# Fitting an antibody Fv to a DUF4325 protein

This site on the DUF4325 domain-containing protein from Methanosphaera sp. rholeuAM74 mixes hydrophobic side chains with charged groups and exposed backbone. A binder has to cover the greasy patches while leaving their polar neighbors with hydrogen-bond partners or access to water.

Target: MTIELKIVNYLDEYLISDKMAIALFNQIKNISDEKIIFDFTDVKHITPDFATQYVFIRENMAKNIEEINLTEEQKAIFMIAKIEL

Starting Fv: VH: EVQLQESGPSLVKPSQTLSLTCSVTGDSISSSLLSWIRKFPGNKLEYMGYIVSTNITYYHPSLKSRISITRDTSKNQHYLQLSSVTTEDTATYYCANGDGEYWGEGTLVTVSA VL: DIVLTQSPATLSVTPGDSVSLSCRASQSVSNDLHWYQQKSHESPRLLIKYASGLESGIPSRFSGSGSGTDFTLSINSVETEDFGMYFCQQVYSSLLTFGGGTKLEIK

This is the structural model for those sequences.
Amino acid sequence: MTIELKIVNYLDEYLISDKMAIALFNQIKNISDEKIIFDFTDVKHITPDFATQYVFIRENMAKNIEEINLTEEQKAIFMIAKIEL
Amino acid sequence: EVQLQESGPSLVKPSQTLSLTCSVTGDSISSSLLSWIRKFPGNKLEYMGYIVSTNITYYHPSLKSRISITRDTSKNQHYLQLSSVTTEDTATYYCANGDGEYWGEGTLVTVSA
Amino acid sequence: DIVLTQSPATLSVTPGDSVSLSCRASQSVSNDLHWYQQKSHESPRLLIKYASGLESGIPSRFSGSGSGTDFTLSINSVETEDFGMYFCQQVYSSLLTFGGGTKLEIK
């Protein structure tokens, strides 16, 4: 089963701190669906601190996480975070 | 249209706690992240911290032991508390939304014996 | 801390002159740099987001450029309402910081 979650409904338009990434994954850790889609519509800013923590947590989970509606700048920020992991 | 307005005392004695309120009006998703910024004499700006809609906070490390940012969603208000103030805390205090598009008018707070 | 160094500290010009204001970061901030104007007795006003993004309602005589560590705010043909303080701000780090400002004043 797949569930789609809009990021701004769980966090904020401004994804600034590592604490916010931790809070996101804490909110969804008990979801039984095999696949979670995070929808980044209306996200205005993502910092490297957020992206690094997000990627670290995601890569250490067994659950399938997909991101949709990222801007090109947001894709680049996450790509850098993956490389530097 | 989003409007922000700071309120609170203009004079605080050393060692006391400075308490300010930011009142937010208007229909805006941009009020979901609220920042506190201060401007010192000599035109230096300092970003103090923020609070987001889920009550997650960030504080400037130099202020972390003395600062508290909270919110009351029923009143659409945000609060700044800065404890153990000294004359070095004399500044104009602003609240602003997350991308800096809207700022309050600012309130001058003087810390003096 | 990411330190933003603005230069010059003061710039005296005649209306109609074109000017450039510098902001230099102590480390790369990518394009995560904003510019603000603050006139006497007013709150800061956002001019430019993300190095070059002109905000709605800001006159086209304002423009921003740069990336990494070196950024420039340009004002083509300064008007009398442009005098005041200009600040850069980086939004790259979760510890957000401002530059020290440039005062634009009438010669």

All structures and binding effects here are computed, and no binder has been made or assayed. Numbering is sequential along each chain. Binder residues are labeled heavy or light, and all others belong to the target.

At the start, heavy CDR2 lies against target Leu11, Asp12, Ile16, Lys19 and Met20, while heavy Leu33 and heavy Asp99 meet Tyr14. The light chain covers His45, Pro48 and Asp49. Each mutant is built on the incumbent, the best design so far, and compared with it.

## 1. Heavy V52I

Heavy V52I scores level with the starting design, which stays the incumbent. Isoleucine keeps valine's packing against target Asp12 and Met20 and also reaches Leu11. That extra contact may be offset by lost hydrogen bonds, from heavy Ser53 to Leu11 and Asp12 and from heavy Asp99 to Tyr14.

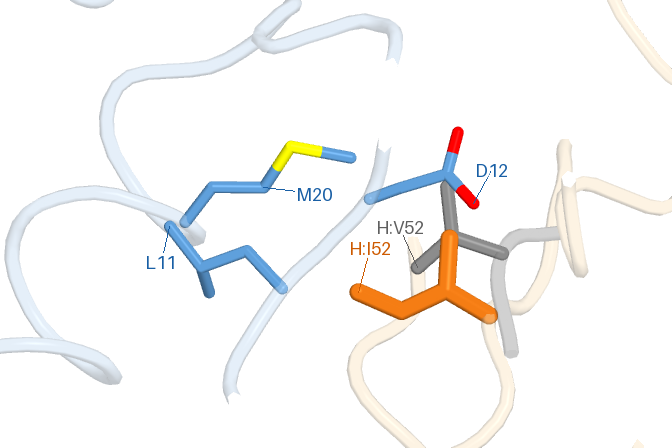
Heavy V52I, with the old side chain gray, the new one orange, and target Leu11, Asp12 and Met20 blue. Throughout, dashed lines are the polar contacts of just the one model drawn; only those that persist from model to model count as bonds in the text.

## 2. Light S94W

Light S94W is a large predicted loss. The serine fits against target Ile16 and Asp49, hydrogen-bonding to the latter through both backbone and side chain. The mutant cannot be placed reliably, but an indole is plausibly too bulky here.

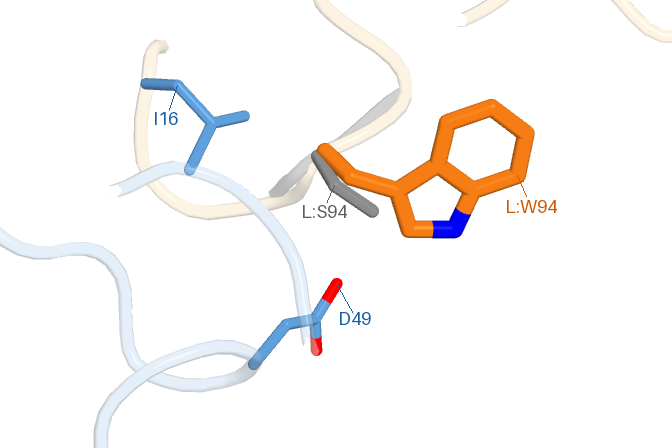
Light S94W beside target Ile16 and Asp49.

## 3. Heavy V52N

Heavy V52N scores below the incumbent. Its binding geometry is uncertain, though a polar amide probably substitutes poorly for the branched valine that rests against target Asp12 and Met20.

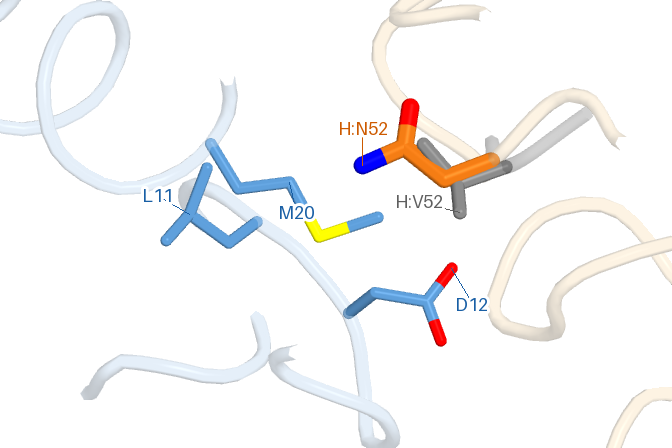
Heavy V52N with target Leu11, Asp12 and Met20.

## 4. Heavy V52F/G98A

The calculation strongly disfavors heavy V52F/G98A. Both replacements add volume, one where valine already meets target Asp12 and Met20, the other where glycine grazes Tyr14. Crowding is plausible, but there is no dependable structure, and either change could be responsible.

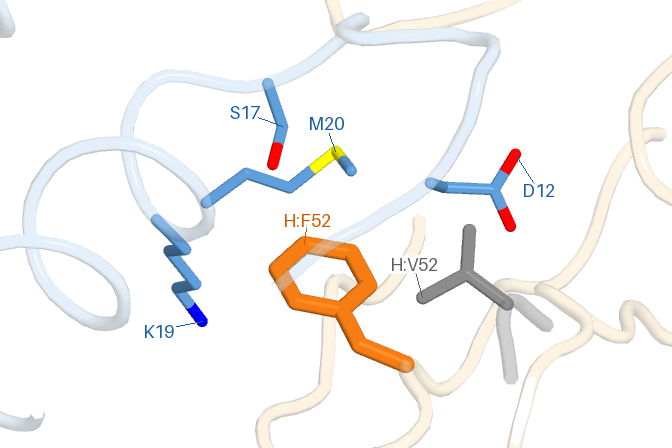
Heavy V52F among target Asp12, Ser17, Lys19 and Met20.

## 5. Light L96R

Light L96R is predicted to strengthen binding and is carried forward. Leucine makes no lasting target contact, and arginine only brushes Ile16. Meanwhile, light Asp32 takes over from light Tyr50 in hydrogen-bonding to His45. These contacts do not clearly explain the gain, which may be indirect.

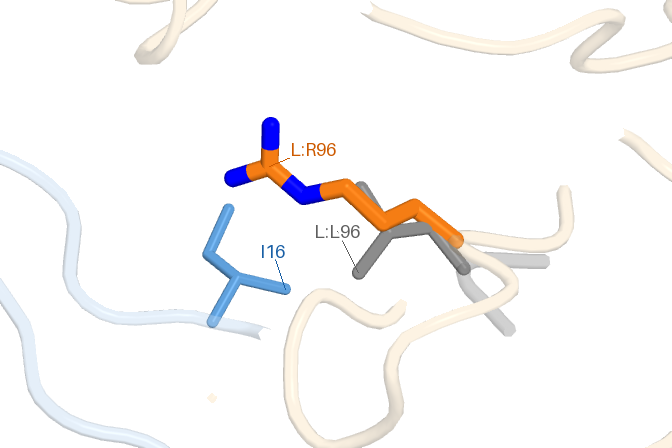
Light L96R near target Ile16.

## 6. Light Y50L/R96E

Light Y50L/R96E scores far below the new incumbent. It removes the aromatic ring lying against target His45 and reverses the charge near Ile16. Either could be costly, but the pair yields no trustworthy pose and the effects cannot be separated.

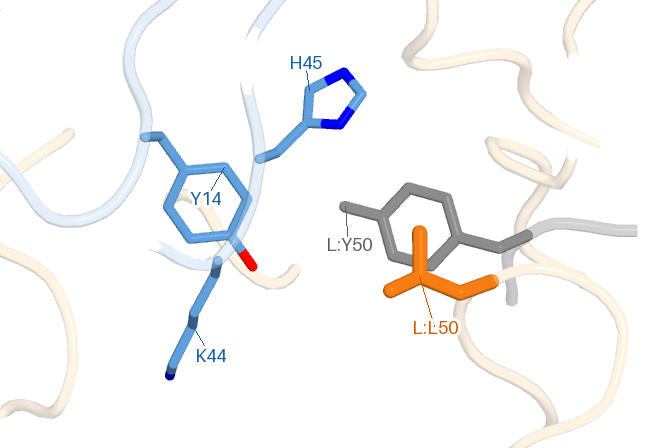
Light Y50L with target Tyr14, Lys44 and His45.

## 7. Heavy S53K

Heavy S53K brings a predicted gain and joins the incumbent. Serine's hydrogen bond to the target backbone at Leu11 gives way to one from lysine at Val8, while the binder's backbone bond to Asp12 survives. Lysine also lies along Leu11 and Asp12, suggesting that its length supplies both reach and packing.

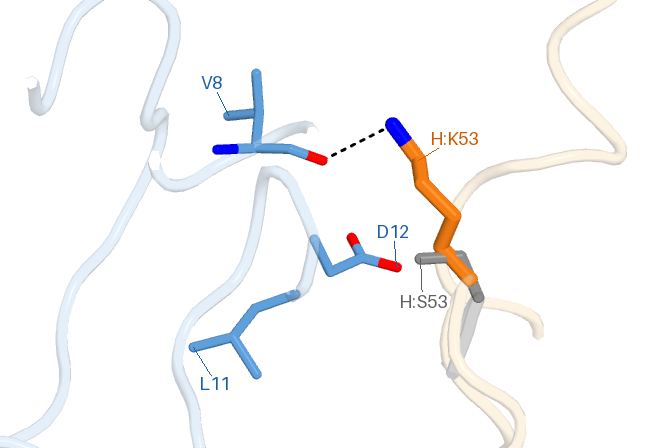
Heavy S53K alongside target Val8, Leu11 and Asp12.

## 8. Heavy G98I

The heavy G98I mutant is expected to be a much weaker binder. Isoleucine contacts target Tyr14 and Ile16, where glycine hardly reaches Tyr14. However, heavy Val52 loses its packing against Asp12, heavy Lys53 its backbone bond to Asp12, and heavy Thr54 its contact with Leu11. The added bulk seems to unseat heavy CDR2.

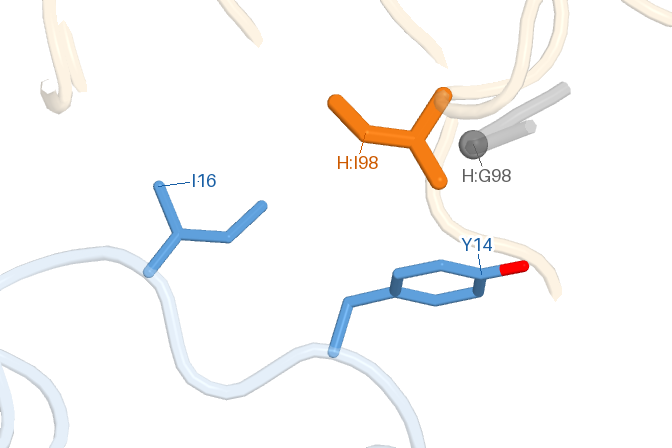
Heavy G98I beside target Tyr14 and Ile16.

## 9. Heavy V52T/Y58D

Heavy V52T/Y58D is favored by the calculation, and both replacements are kept. Threonine preserves valine's branched shape and its packing against target Asp12 and Met20. Aspartate replaces a tyrosine with no stable target contact and meets Lys19, where opposite charges may help.

Heavy Thr54 also gains hydrogen bonds to the Tyr10 and Leu11 backbone, while light Ser94 loses its bonds to Ile16 and Asp49. Neither replacement can be credited alone.

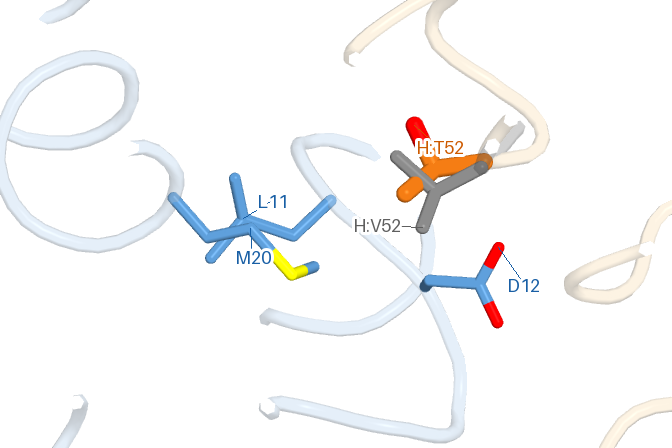
Heavy V52T with target Leu11, Asp12 and Met20.

## 10. Heavy N55G/T57S

Heavy N55G/T57S scores above the incumbent and succeeds it. Heavy position 55 has no persistent target contact before or after, and serine retains threonine's backbone hydrogen bond to Lys19. Packing against Met20 passes from heavy Ile56 to heavy Tyr50. The smaller residues may let the loop settle, but the contacts offer no clear cause.

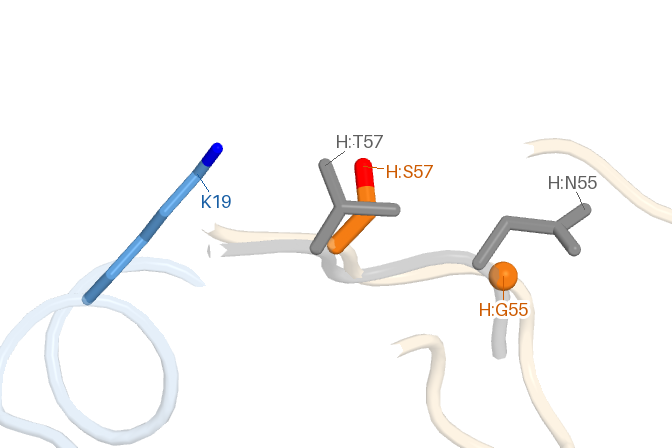
Heavy N55G/T57S shown with target Lys19.

## 11. Heavy S32Y/K53S

Heavy S32Y/K53S is predicted to weaken binding. Tyrosine, like the serine before it, only skims the target. Heavy Ser53 adds a side-chain hydrogen bond to Asp12 but gives up lysine's packing and its bond to the Val8 backbone. Heavy Asp58 also approaches the like-charged Asp18. Losing lysine probably contributes, consistent with mutant 7.

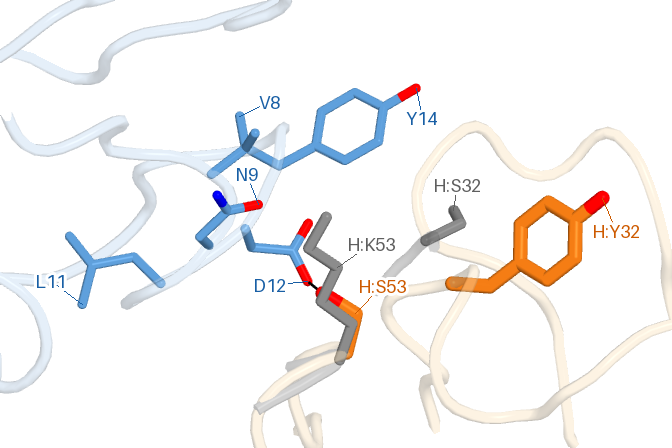
Heavy S32Y/K53S with target Val8, Asn9, Leu11, Asp12 and Tyr14.

## 12. Heavy G98T

Heavy G98T is a predicted loss. Threonine makes fuller contact with target Tyr14 than glycine does, but heavy Leu33 loses that residue. At His45, the packing from light Asp32 and the backbone bond from light Val91 disappear. As with isoleucine, filling this space appears to disturb contacts elsewhere.

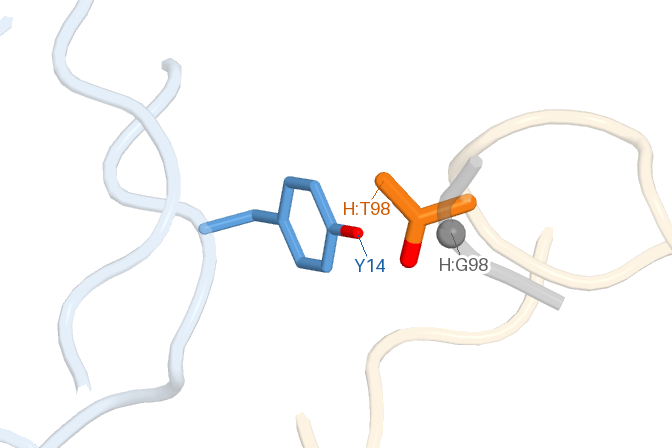
Heavy G98T next to target Tyr14.

## 13. Heavy Y50F/light S93L

The calculation disfavors heavy Y50F/light S93L. Phenylalanine still meets target Ile16, but lacks the hydroxyl that bonds to Ser17 and loses contact with Met20. Light position 93 stays at the fringe of Asp49, and contacts with Val8 and His45 are lost elsewhere. The missing hydroxyl is a plausible cause, though it is not isolated.

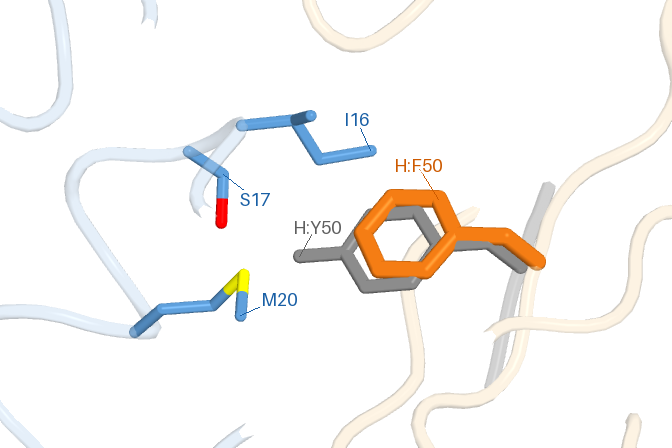
Heavy Y50F with target Ile16, Ser17 and Met20.

## 14. Light Y92W

Light Y92W leaves predicted binding essentially unchanged and is not adopted. Either aromatic side chain rests on target Pro48, so the larger ring system apparently adds little.

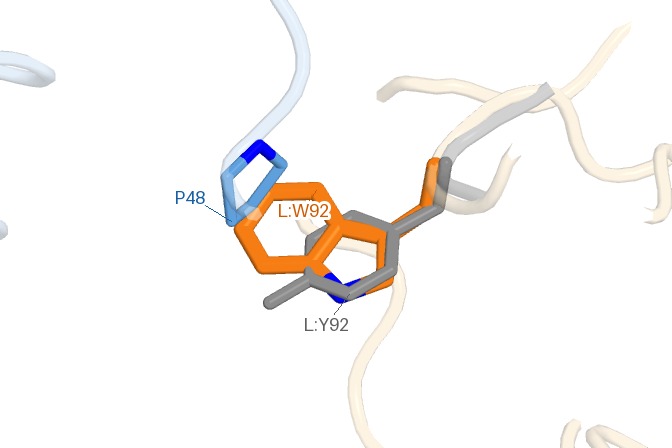
Light Y92W beside target Pro48.

## 15. Heavy T54L/S57F

Heavy T54L/S57F scores below the incumbent. Leucine cannot make threonine's hydrogen bonds to the target backbone at Tyr10 and Leu11, and only grazes those residues and Gln27. Phenylalanine keeps the backbone bond to Lys19, but neighboring heavy Asp58 loses its contact there. Either disruption could matter.

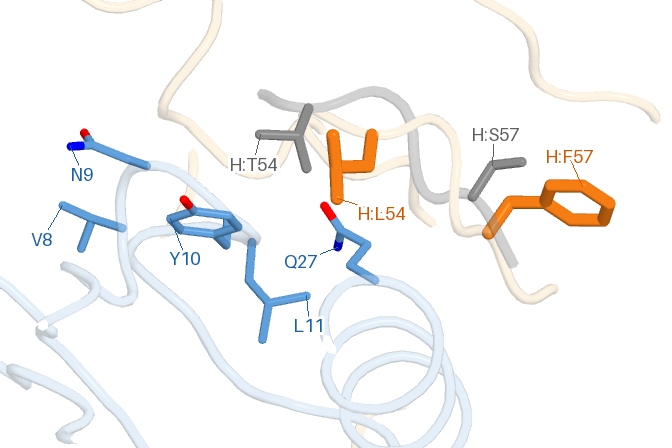
Heavy T54L/S57F with target Val8, Asn9, Tyr10, Leu11 and Gln27.

## 16. Heavy L33R/G98N

A large predicted loss follows heavy L33R/G98N. Arginine retains leucine's packing against target Tyr14 and Ile16 but not its backbone bond to Asp12. Asparagine meets Tyr14, while heavy Asp99 loses both its packing and its hydrogen bond there. Heavy Lys53 trades its Val8 bond for a salt bridge with Glu13, which apparently does not make up the difference.

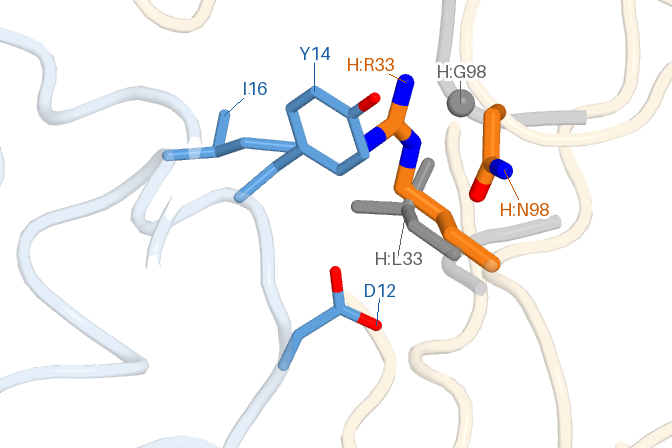
Heavy L33R/G98N near target Asp12, Tyr14 and Ile16.

## 17. Heavy T52K/T54I

Heavy T52K/T54I is expected to be a far weaker binder. A long cation replaces the compact threonine against target Asp12 and Met20, and isoleucine removes the hydroxyl serving the Tyr10 and Leu11 backbone. Poor fit and lost hydrogen bonds are both plausible, but no reliable structure supports either.

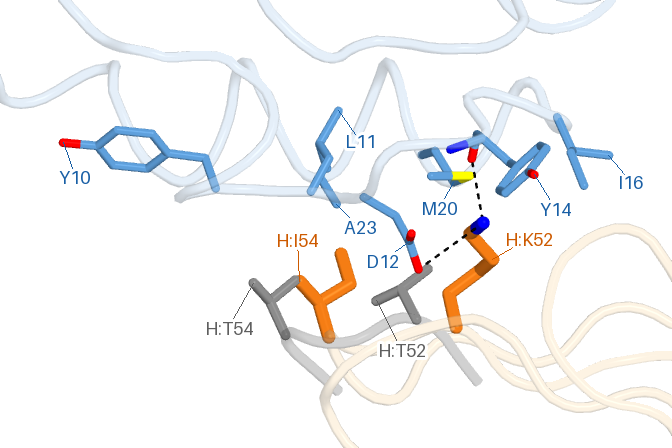
Heavy T52K/T54I with target residues including Tyr10, Leu11, Asp12 and Met20.

## The resulting design

Mutant 10 is the best overall and scores far above the start in predicted binding. It carries heavy V52T/S53K/N55G/T57S/Y58D and light L96R, and its interface is modelled with confidence.

Final Fv: VH: EVQLQESGPSLVKPSQTLSLTCSVTGDSISSSLLSWIRKFPGNKLEYMGYITKTGISDYHPSLKSRISITRDTSKNQHYLQLSSVTTEDTATYYCANGDGEYWGEGTLVTVSA VL: DIVLTQSPATLSVTPGDSVSLSCRASQSVSNDLHWYQQKSHESPRLLIKYASGLESGIPSRFSGSGSGTDFTLSINSVETEDFGMYFCQQVYSSLRTFGGGTKLEIK

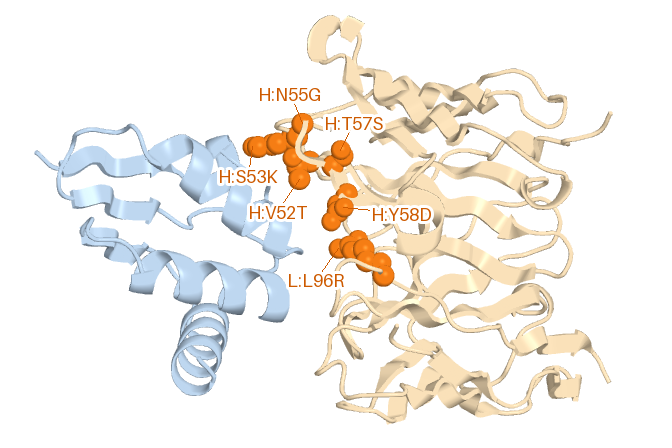
The final complex, with the target pale blue, the binder pale orange, and side chains that differ from the start as orange spheres.

## What this target wants

The predictions favor a heavy CDR2 that combines packing with hydrogen bonds to the target backbone: long heavy Lys53 reaching Val8, and heavy Thr54 offering a hydroxyl to Tyr10 and Leu11. Heavy position 52 suits a compact, beta-branched residue against Asp12 and Met20. Heavy Tyr50 supplies a ring for Ile16 and Met20 and a hydroxyl for Ser17, while heavy Asp58 and the heavy Ser57 backbone engage Lys19. Support for heavy positions 50, 54, 57 and 58 comes only from paired replacements.

Heavy Leu33 and heavy Asp99 hold Tyr14, with glycine favored at heavy position 98. Light Asp32, light Tyr50 and the light Val91 backbone surround His45. Either tyrosine or tryptophan at light position 92 covers Pro48, and arginine is favored at light position 96 despite little direct contact.

The calculations argue against side chains at heavy position 98, tryptophan at light position 94 and asparagine at heavy position 52. Paired mutants also caution against long or aromatic residues at heavy position 52 and against removing the hydroxyls at heavy positions 50 and 54. Extra local packing is not favored when it displaces established contacts elsewhere.